Biochemist: How does a nanobody hold a site where greasy side chains lie among charges of both signs? Covering the hydrocarbon should pay, but stranding a charge away from water is costly.

Structural biologist: That is the problem on this face of dihydrofolate reductase from Sciscionella, built from helices and loops. Every structure and outcome here is computed, and none of these binders has been made or assayed.

Biochemist: These are the sequences, each numbered sequentially rather than by an antibody scheme.

Target: MTEIGLVAAVAENGVLGDRGGMPWKLPGDLARFKRFTLGHPIIMGRRTFESIGRPLPGRRNLVLSMGSGDPRVEWFSSLDQAVAAAGPGRAFVIGGATVYRAALPFADLVHLTRVHASPEGDTVWEPDLSAFTLAESTRYTEDEIPCTVELYRR

Starting nanobody: EVQLQASGGGFVQPGGSLRLSCAASGYTLGYRPMGWFRQAPGKEREFVSAITGFEGDVTYYADSVKGRFTISRDNSKNTVYLQMNSLRAEDTATYYCAPLRYVDGRLVPANEKYWGQGTQVTVSS

Folding the sequences together gives this model.
């Protein structure tokens, strides 16, 4: 049984990306992302993997693509296949928008960073979290841009 | 539009040093991997160095420059640098910077349109 968690950061205007990257610098949030995902399989789209620039250490990297690539990571043509390969325990979906949209109906938890800015960007996701309960909410001001980390559970 | 401007080239004697800069405008470098490439007349463009940014900076160097060149980034200035020490005649080239993407075990330019004009480095006695 795979518990599926989403880990995402979205701006006030729904933007989560611009031209293959994140239009902000949140080193504190990135540290929390690493701590939260370390030791668990991470599932992502091909564009997200390419923009990260390397396989992330300490986690199985499960990449969604119609083709395969770097043999140091695992490639799947569908979310269902990647979740099955993740096996029992918790697996995290880390982007991009298409993968978040596909995974949200099946997610058990959502770790959502609300970035308190409205940058320009070409990638938008506004999740419908009405089926979830907000379990934790913490405001952080340590980074250049303040953010609020919300943990949603079913 | 993305504009990446390499600068800091010049004429230098063998054994000398130069520091190149790559500044981005209209584009947040963020955690994006970035790289330096060079091209001598009549030769193909070749990889020099790369730096990632996601979950820490990991650096990569072509064998021909290891130990002599150092790549770094300053995200507060939206700039990537290449410190070139112990320069040799074979380092003479036009140097270009570009954002990268990770494909098939390699960091390659994200978009070939981003090459810009580059900056000339000439090493001669």

Each step makes one mutation in the parent, the best design so far. What happens with Y102R, in the binder's CDR3?

Structural biologist: It is far inferior by the score. The parent's tyrosine lies against the target's F49, E50, G53, R54, P55 and D70, hydrogen bonds to D70 and R72, and pairs its backbone with that of E50. With arginine, no reliable binding pose emerges. Losing the ring and bringing positive charge near the target's R54 and R72 may both hurt.

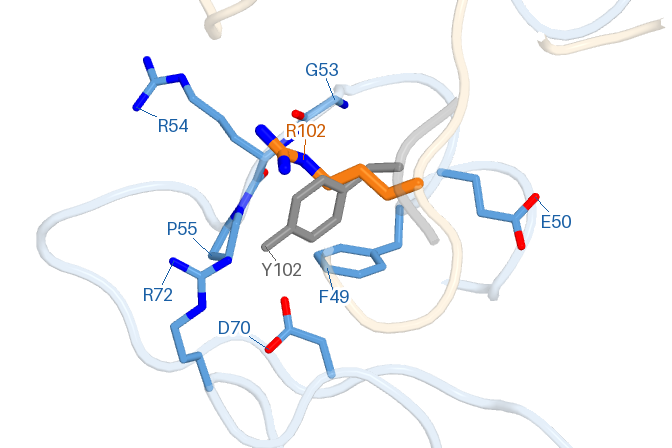
Y102R on the parent's pose near target F49, E50 and R72, with the old side chain gray, the new one orange and target residues blue. Throughout, dashed lines are the polar contacts of just the one model drawn; some don't hold up in repeat predictions, and the text doesn't count them.

Biochemist: What about E55D, in CDR2?

Structural biologist: By the score, this falls far below the parent. The glutamate rests against the target's L30, F33 and K34, forms a salt bridge with R59 and makes a backbone hydrogen bond to R54. The aspartate variant has no dependable pose. Since it keeps the charge but is one methylene shorter, I infer that reach matters.

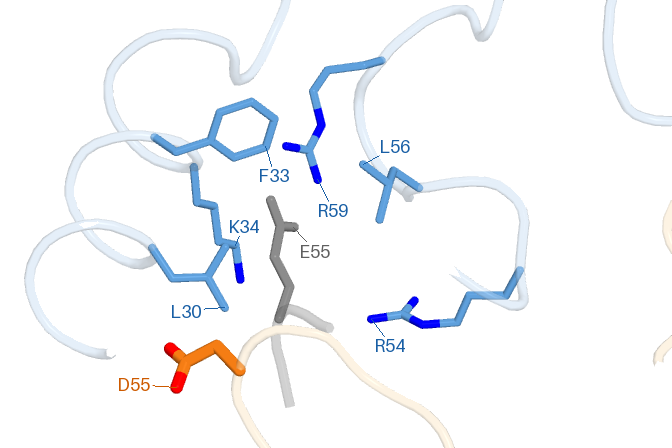
E55D on the parent's pose, with target L30, F33, K34 and R59.

Biochemist: And D104N, in CDR3?

Structural biologist: That variant is inferior by the score. The aspartate only grazes the target's G69 and D70, and asparagine grazes those and S68. Such faint contacts don't explain the drop, though the lost negative charge may matter.

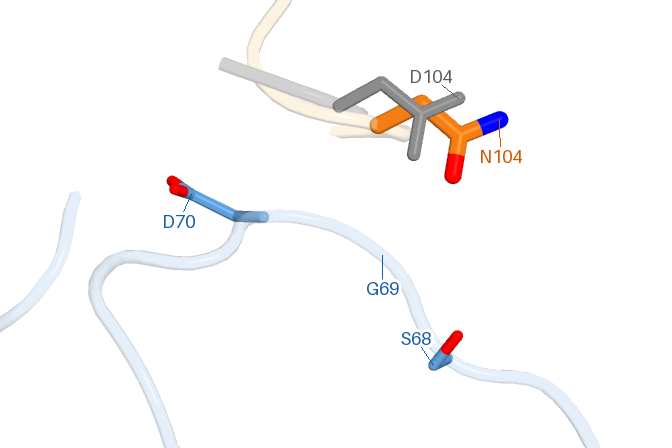
D104N beside target S68, G69 and D70.

Biochemist: How does R32Q fare, in CDR1?

Structural biologist: The score makes it markedly inferior. The arginine just skims the target loop from D18 to G21, yet with glutamine the complex cannot be modelled with confidence. It might support the shape of CDR1, but its contacts leave the cause open.

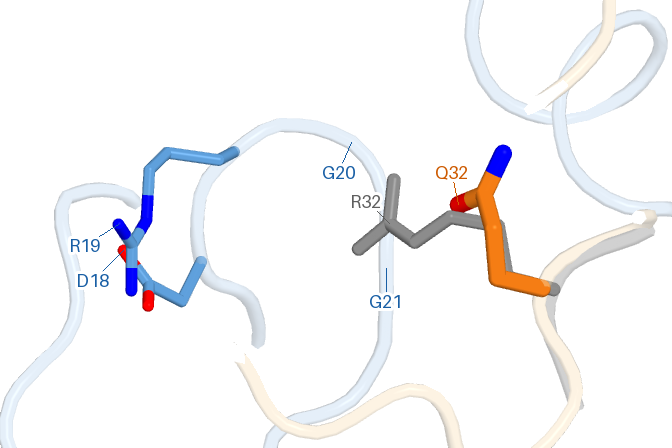
R32Q on the parent's pose, alongside target D18, R19, G20 and G21.

Biochemist: What does T52W do in CDR2?

Structural biologist: It leaves the design far inferior by the score. The binder's threonine lightly brushes the target's G53 and R54, and the tryptophan variant finds no convincing pose. A large indole may not fit so close to the target's backbone.

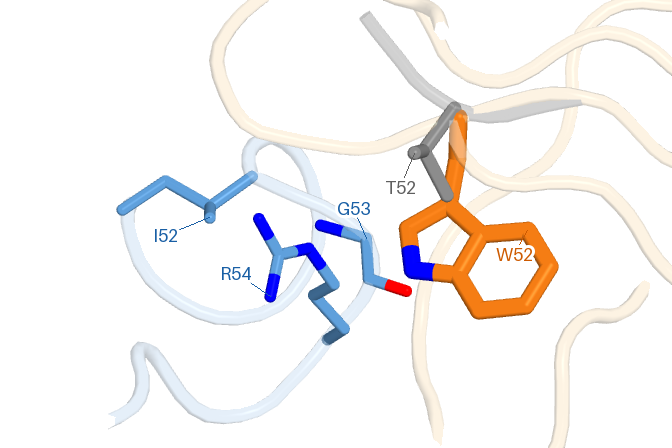
T52W on the parent's pose, near target I52, G53 and R54.

Biochemist: And G56S, further along that loop?

Structural biologist: This too is much inferior by the score. The glycine makes only glancing contact with the target's R54, and with serine the pose becomes uncertain. That contact doesn't account for so large an effect.

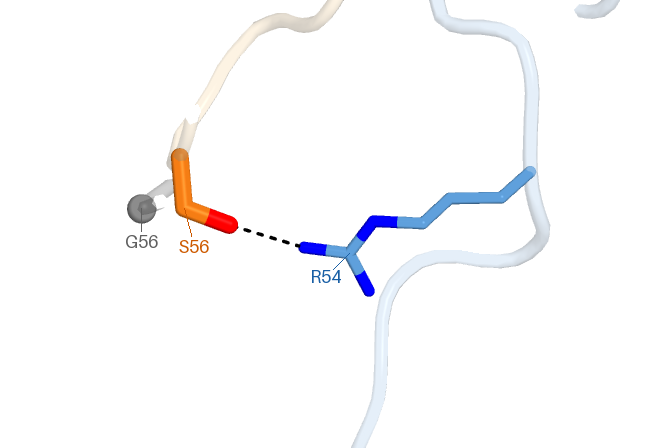
G56S next to target R54.

Biochemist: Back in CDR3, what comes of D104L?

Structural biologist: A large drop, making it far inferior by the score. The aspartate's faint contact with the target's G69 and D70 gives way to no trustworthy pose at all. Asparagine and leucine both remove the charge, and leucine removes the polarity too, so this position seems to prefer a carboxylate.

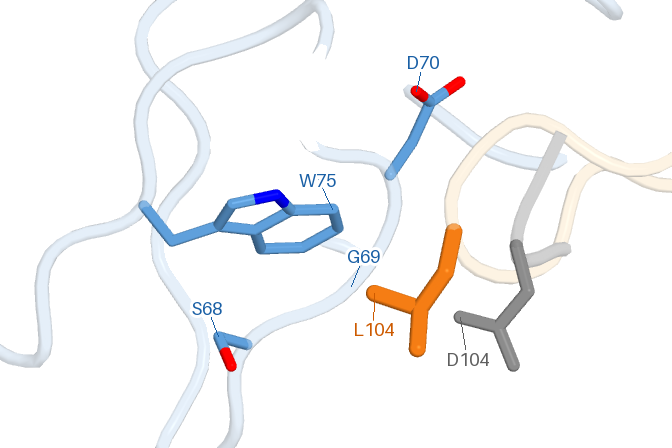
D104L on the parent's pose, with target S68, G69, D70 and W75.

Biochemist: How about T52F, in CDR2?

Structural biologist: By the score it is heavily inferior. As with tryptophan, the prediction settles on no firm pose. Two aromatic replacements now suggest that the space beside the target's G53 and R54, which threonine hardly touches, cannot take a ring.

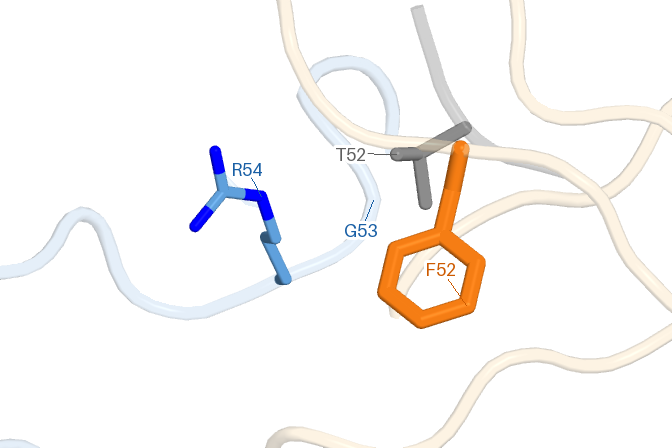
T52F on the parent's pose, beside target G53 and R54.

Biochemist: What is the result of F54L, also in CDR2?

Structural biologist: The variant comes out far inferior by the score. The binder's phenylalanine nestles among the target's M22, L30, F33, I52 and L56, and its backbone hydrogen bonds to R54. Leucine yields no reliable pose. It is hydrophobic too, so this pocket probably needs the size and flat face of the ring.

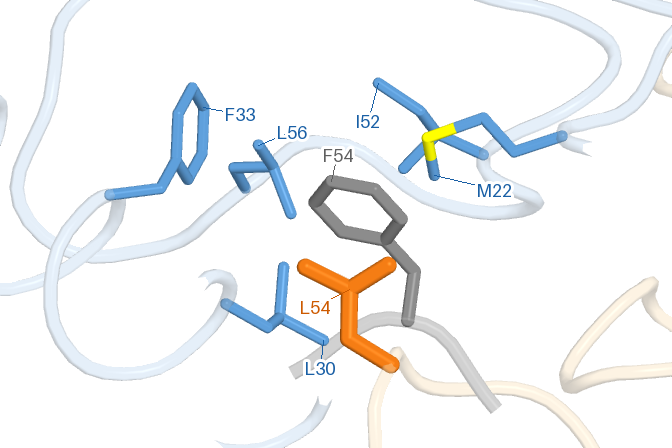
F54L on the parent's pose, among target M22, L30, F33, I52 and L56.

Biochemist: And Y102A, in CDR3?

Structural biologist: The score rates it far inferior, and again the pose is unresolved. A methyl group cannot cover the target's surface from F49 to P55 or hydrogen bond to D70 and R72. Alanine adds no charge, so losing the tyrosine itself is the simplest explanation for both substitutions here.

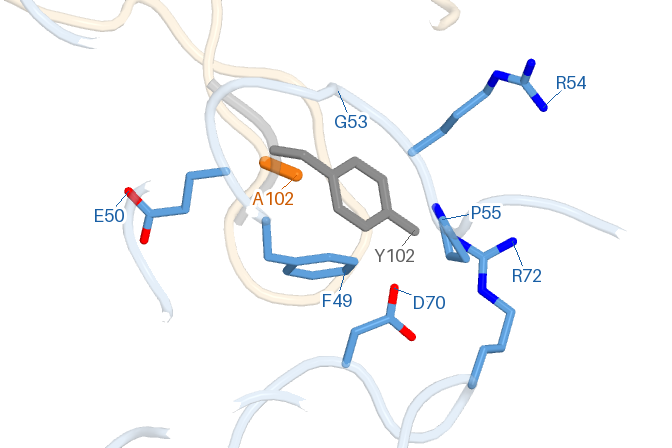
Y102A on the parent's pose, with target F49, E50, P55, D70 and R72.

Biochemist: What happens with Y27N, in CDR1?

Structural biologist: It is superior by the score and becomes the parent. The tyrosine just brushes the target's R19, while asparagine brushes E120 instead. Elsewhere, the binder's F54 loses its backbone hydrogen bond to the target's R54. These contacts don't explain the gain, though a small polar residue may suit the rim better than a largely idle ring.

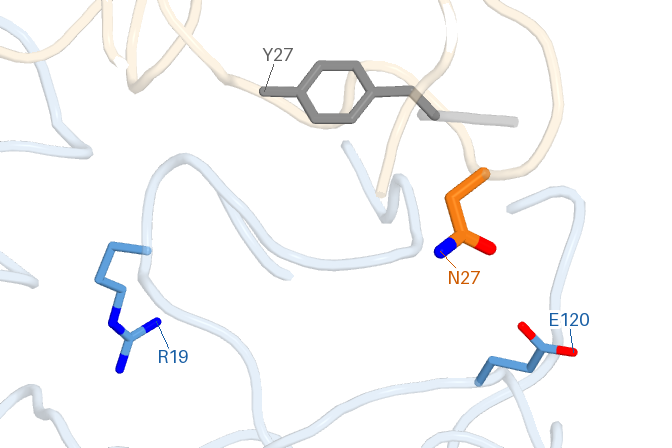
Y27N near target R19 and E120.

Biochemist: With N27 in place, what does G56D do in CDR2?

Structural biologist: The design is superior by the score, so D56 is carried forward. Where glycine hardly reaches the target's R54, aspartate forms salt bridges with both K34 and R54. The binder's G30 gains a backbone hydrogen bond to the target's K25, and its P33 settles against G53, while its E55 and N75 lose backbone hydrogen bonds to R54 and K25, respectively. Charge pairing plausibly supplies what neutral serine cannot, although the serine variant has a different parent.

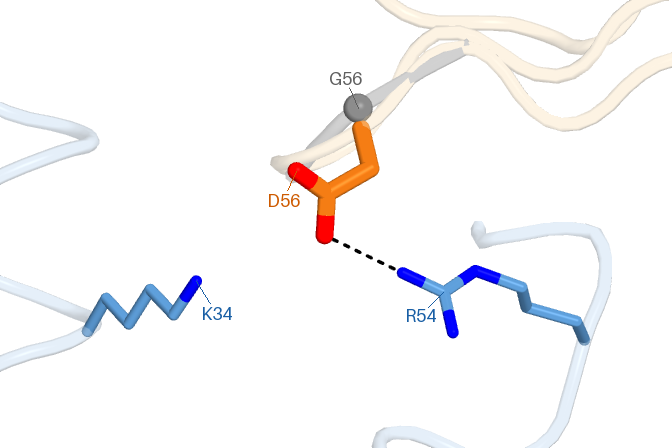
G56D with target K34 and R54.

Biochemist: And P33L, in CDR1?

Structural biologist: Superior by the score, and it joins N27 and D56 in the parent. Proline rests on the target's G53, whereas leucine only skims G20, E50, S51 and G53. The new interactions lie elsewhere: the binder's T52 presses on G53, its Y60 hydrogen bonds to the G53 backbone, and its D104 forms a salt bridge with the target's R46. In exchange, the binder's D56 loses its bridge to K34, and its Y102 stops packing against F49 and E50. I infer that leucine helps indirectly, by letting the loops resettle.

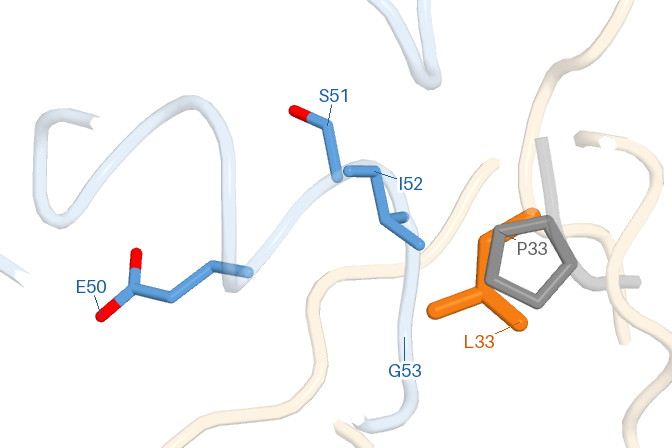
P33L beside target E50, S51, I52 and G53.

Biochemist: What about L33Q at that same position?

Structural biologist: Against the parent, it is far inferior by the score. Glutamine grazes the target's I52 and G53. The binder's T52 and Y60 lose their hold on G53, and its T28 comes away from the target's W24. The bridge from the binder's D56 to K34 returns, as does a hydrogen bond from its Y102 to D70, but these evidently don't compensate. With proline and leucine both ahead of glutamine, the position seems to favor a nonpolar side chain.

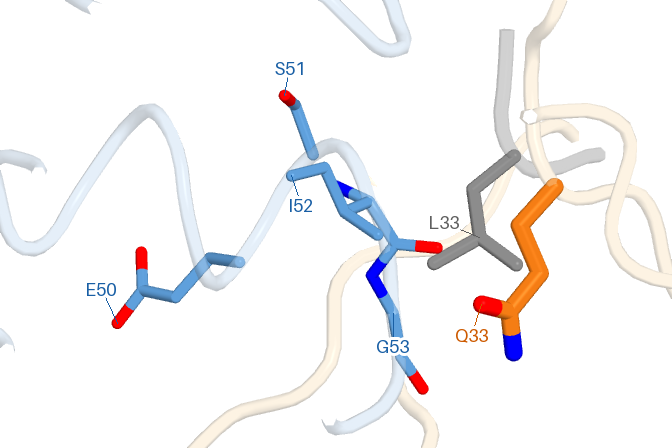
L33Q near target E50, S51, I52 and G53.

Biochemist: How does R101F turn out, in CDR3?

Structural biologist: The score marks it as inferior, so arginine stays. The parent's salt bridge to the target's E50 is replaced by a ring lying against R47, E50 and S51. On this polar helix, extra packing appears to be worth less than a matched charge.

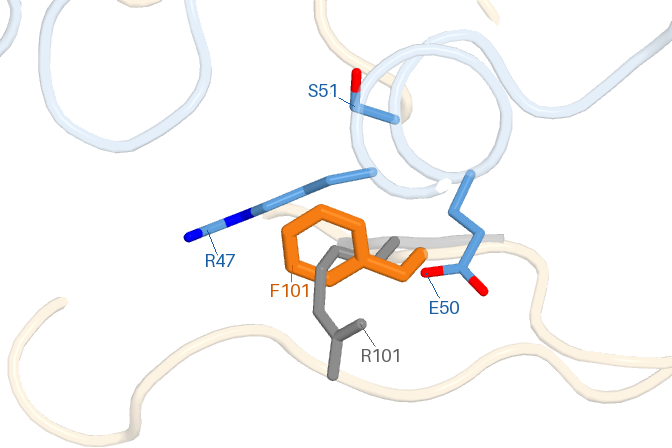
R101F with target R47, E50 and S51.

Biochemist: And N27S, in CDR1?

Structural biologist: The two are about level by the score, and the parent keeps N27. Asparagine lightly touches the target's P23 and E120, while serine makes no lasting contact. That suggests the earlier gain owes more to removing tyrosine than to any interaction of asparagine.

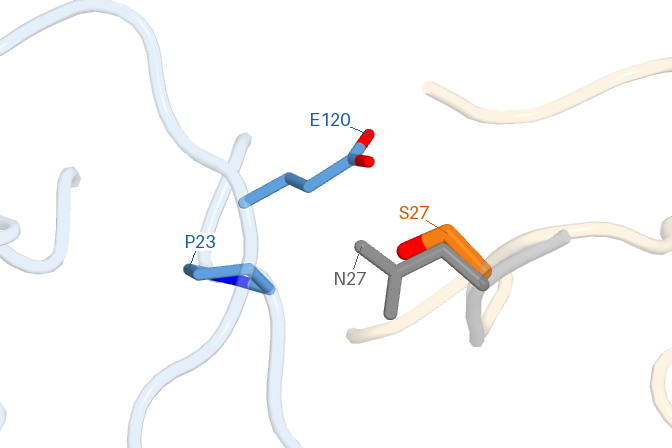
N27S near target P23 and E120.

Biochemist: Which design is best overall?

Structural biologist: The one carrying Y27N, P33L and G56D. It is far superior to the start by the score, and its interface is predicted with confidence.

Final nanobody: EVQLQASGGGFVQPGGSLRLSCAASGNTLGYRLMGWFRQAPGKEREFVSAITGFEDDVTYYADSVKGRFTISRDNSKNTVYLQMNSLRAEDTATYYCAPLRYVDGRLVPANEKYWGQGTQVTVSS

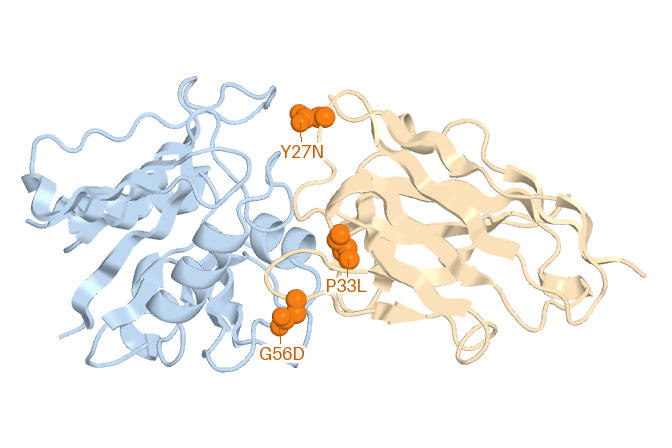
The final complex, with the target pale blue, the binder pale orange and side chains that differ from the start as orange spheres.

Biochemist: So what does this target want from a binder?

Structural biologist: The predictions favor two aromatic anchors. The binder's F54 sits against the target's R19, L30, F33, I52 and L56. Its Y102 lies on G53, hydrogen bonds to R72 and pairs backbones with E50. The binder's Y31 also covers the target's M22, K25 and L30, though no step tests it.

Around them, the predictions favor matched charges: the binder's E55 with the target's R59, D56 with R54, D104 with R46, and R101 with E50. They also favor keeping the binder's R32, whose backbone pairs with the target's G20, along with a compact threonine at binder position 52, a nonpolar leucine at 33 and a small polar residue at 27.

The changes to avoid in the binder, on these predictions, are replacing either anchor ring, shortening E55, neutralizing R32, R101 or D104, and placing an aromatic at 52, serine at 56 or glutamine at 33. A position that scarcely touches the target can still be very sensitive to mutation.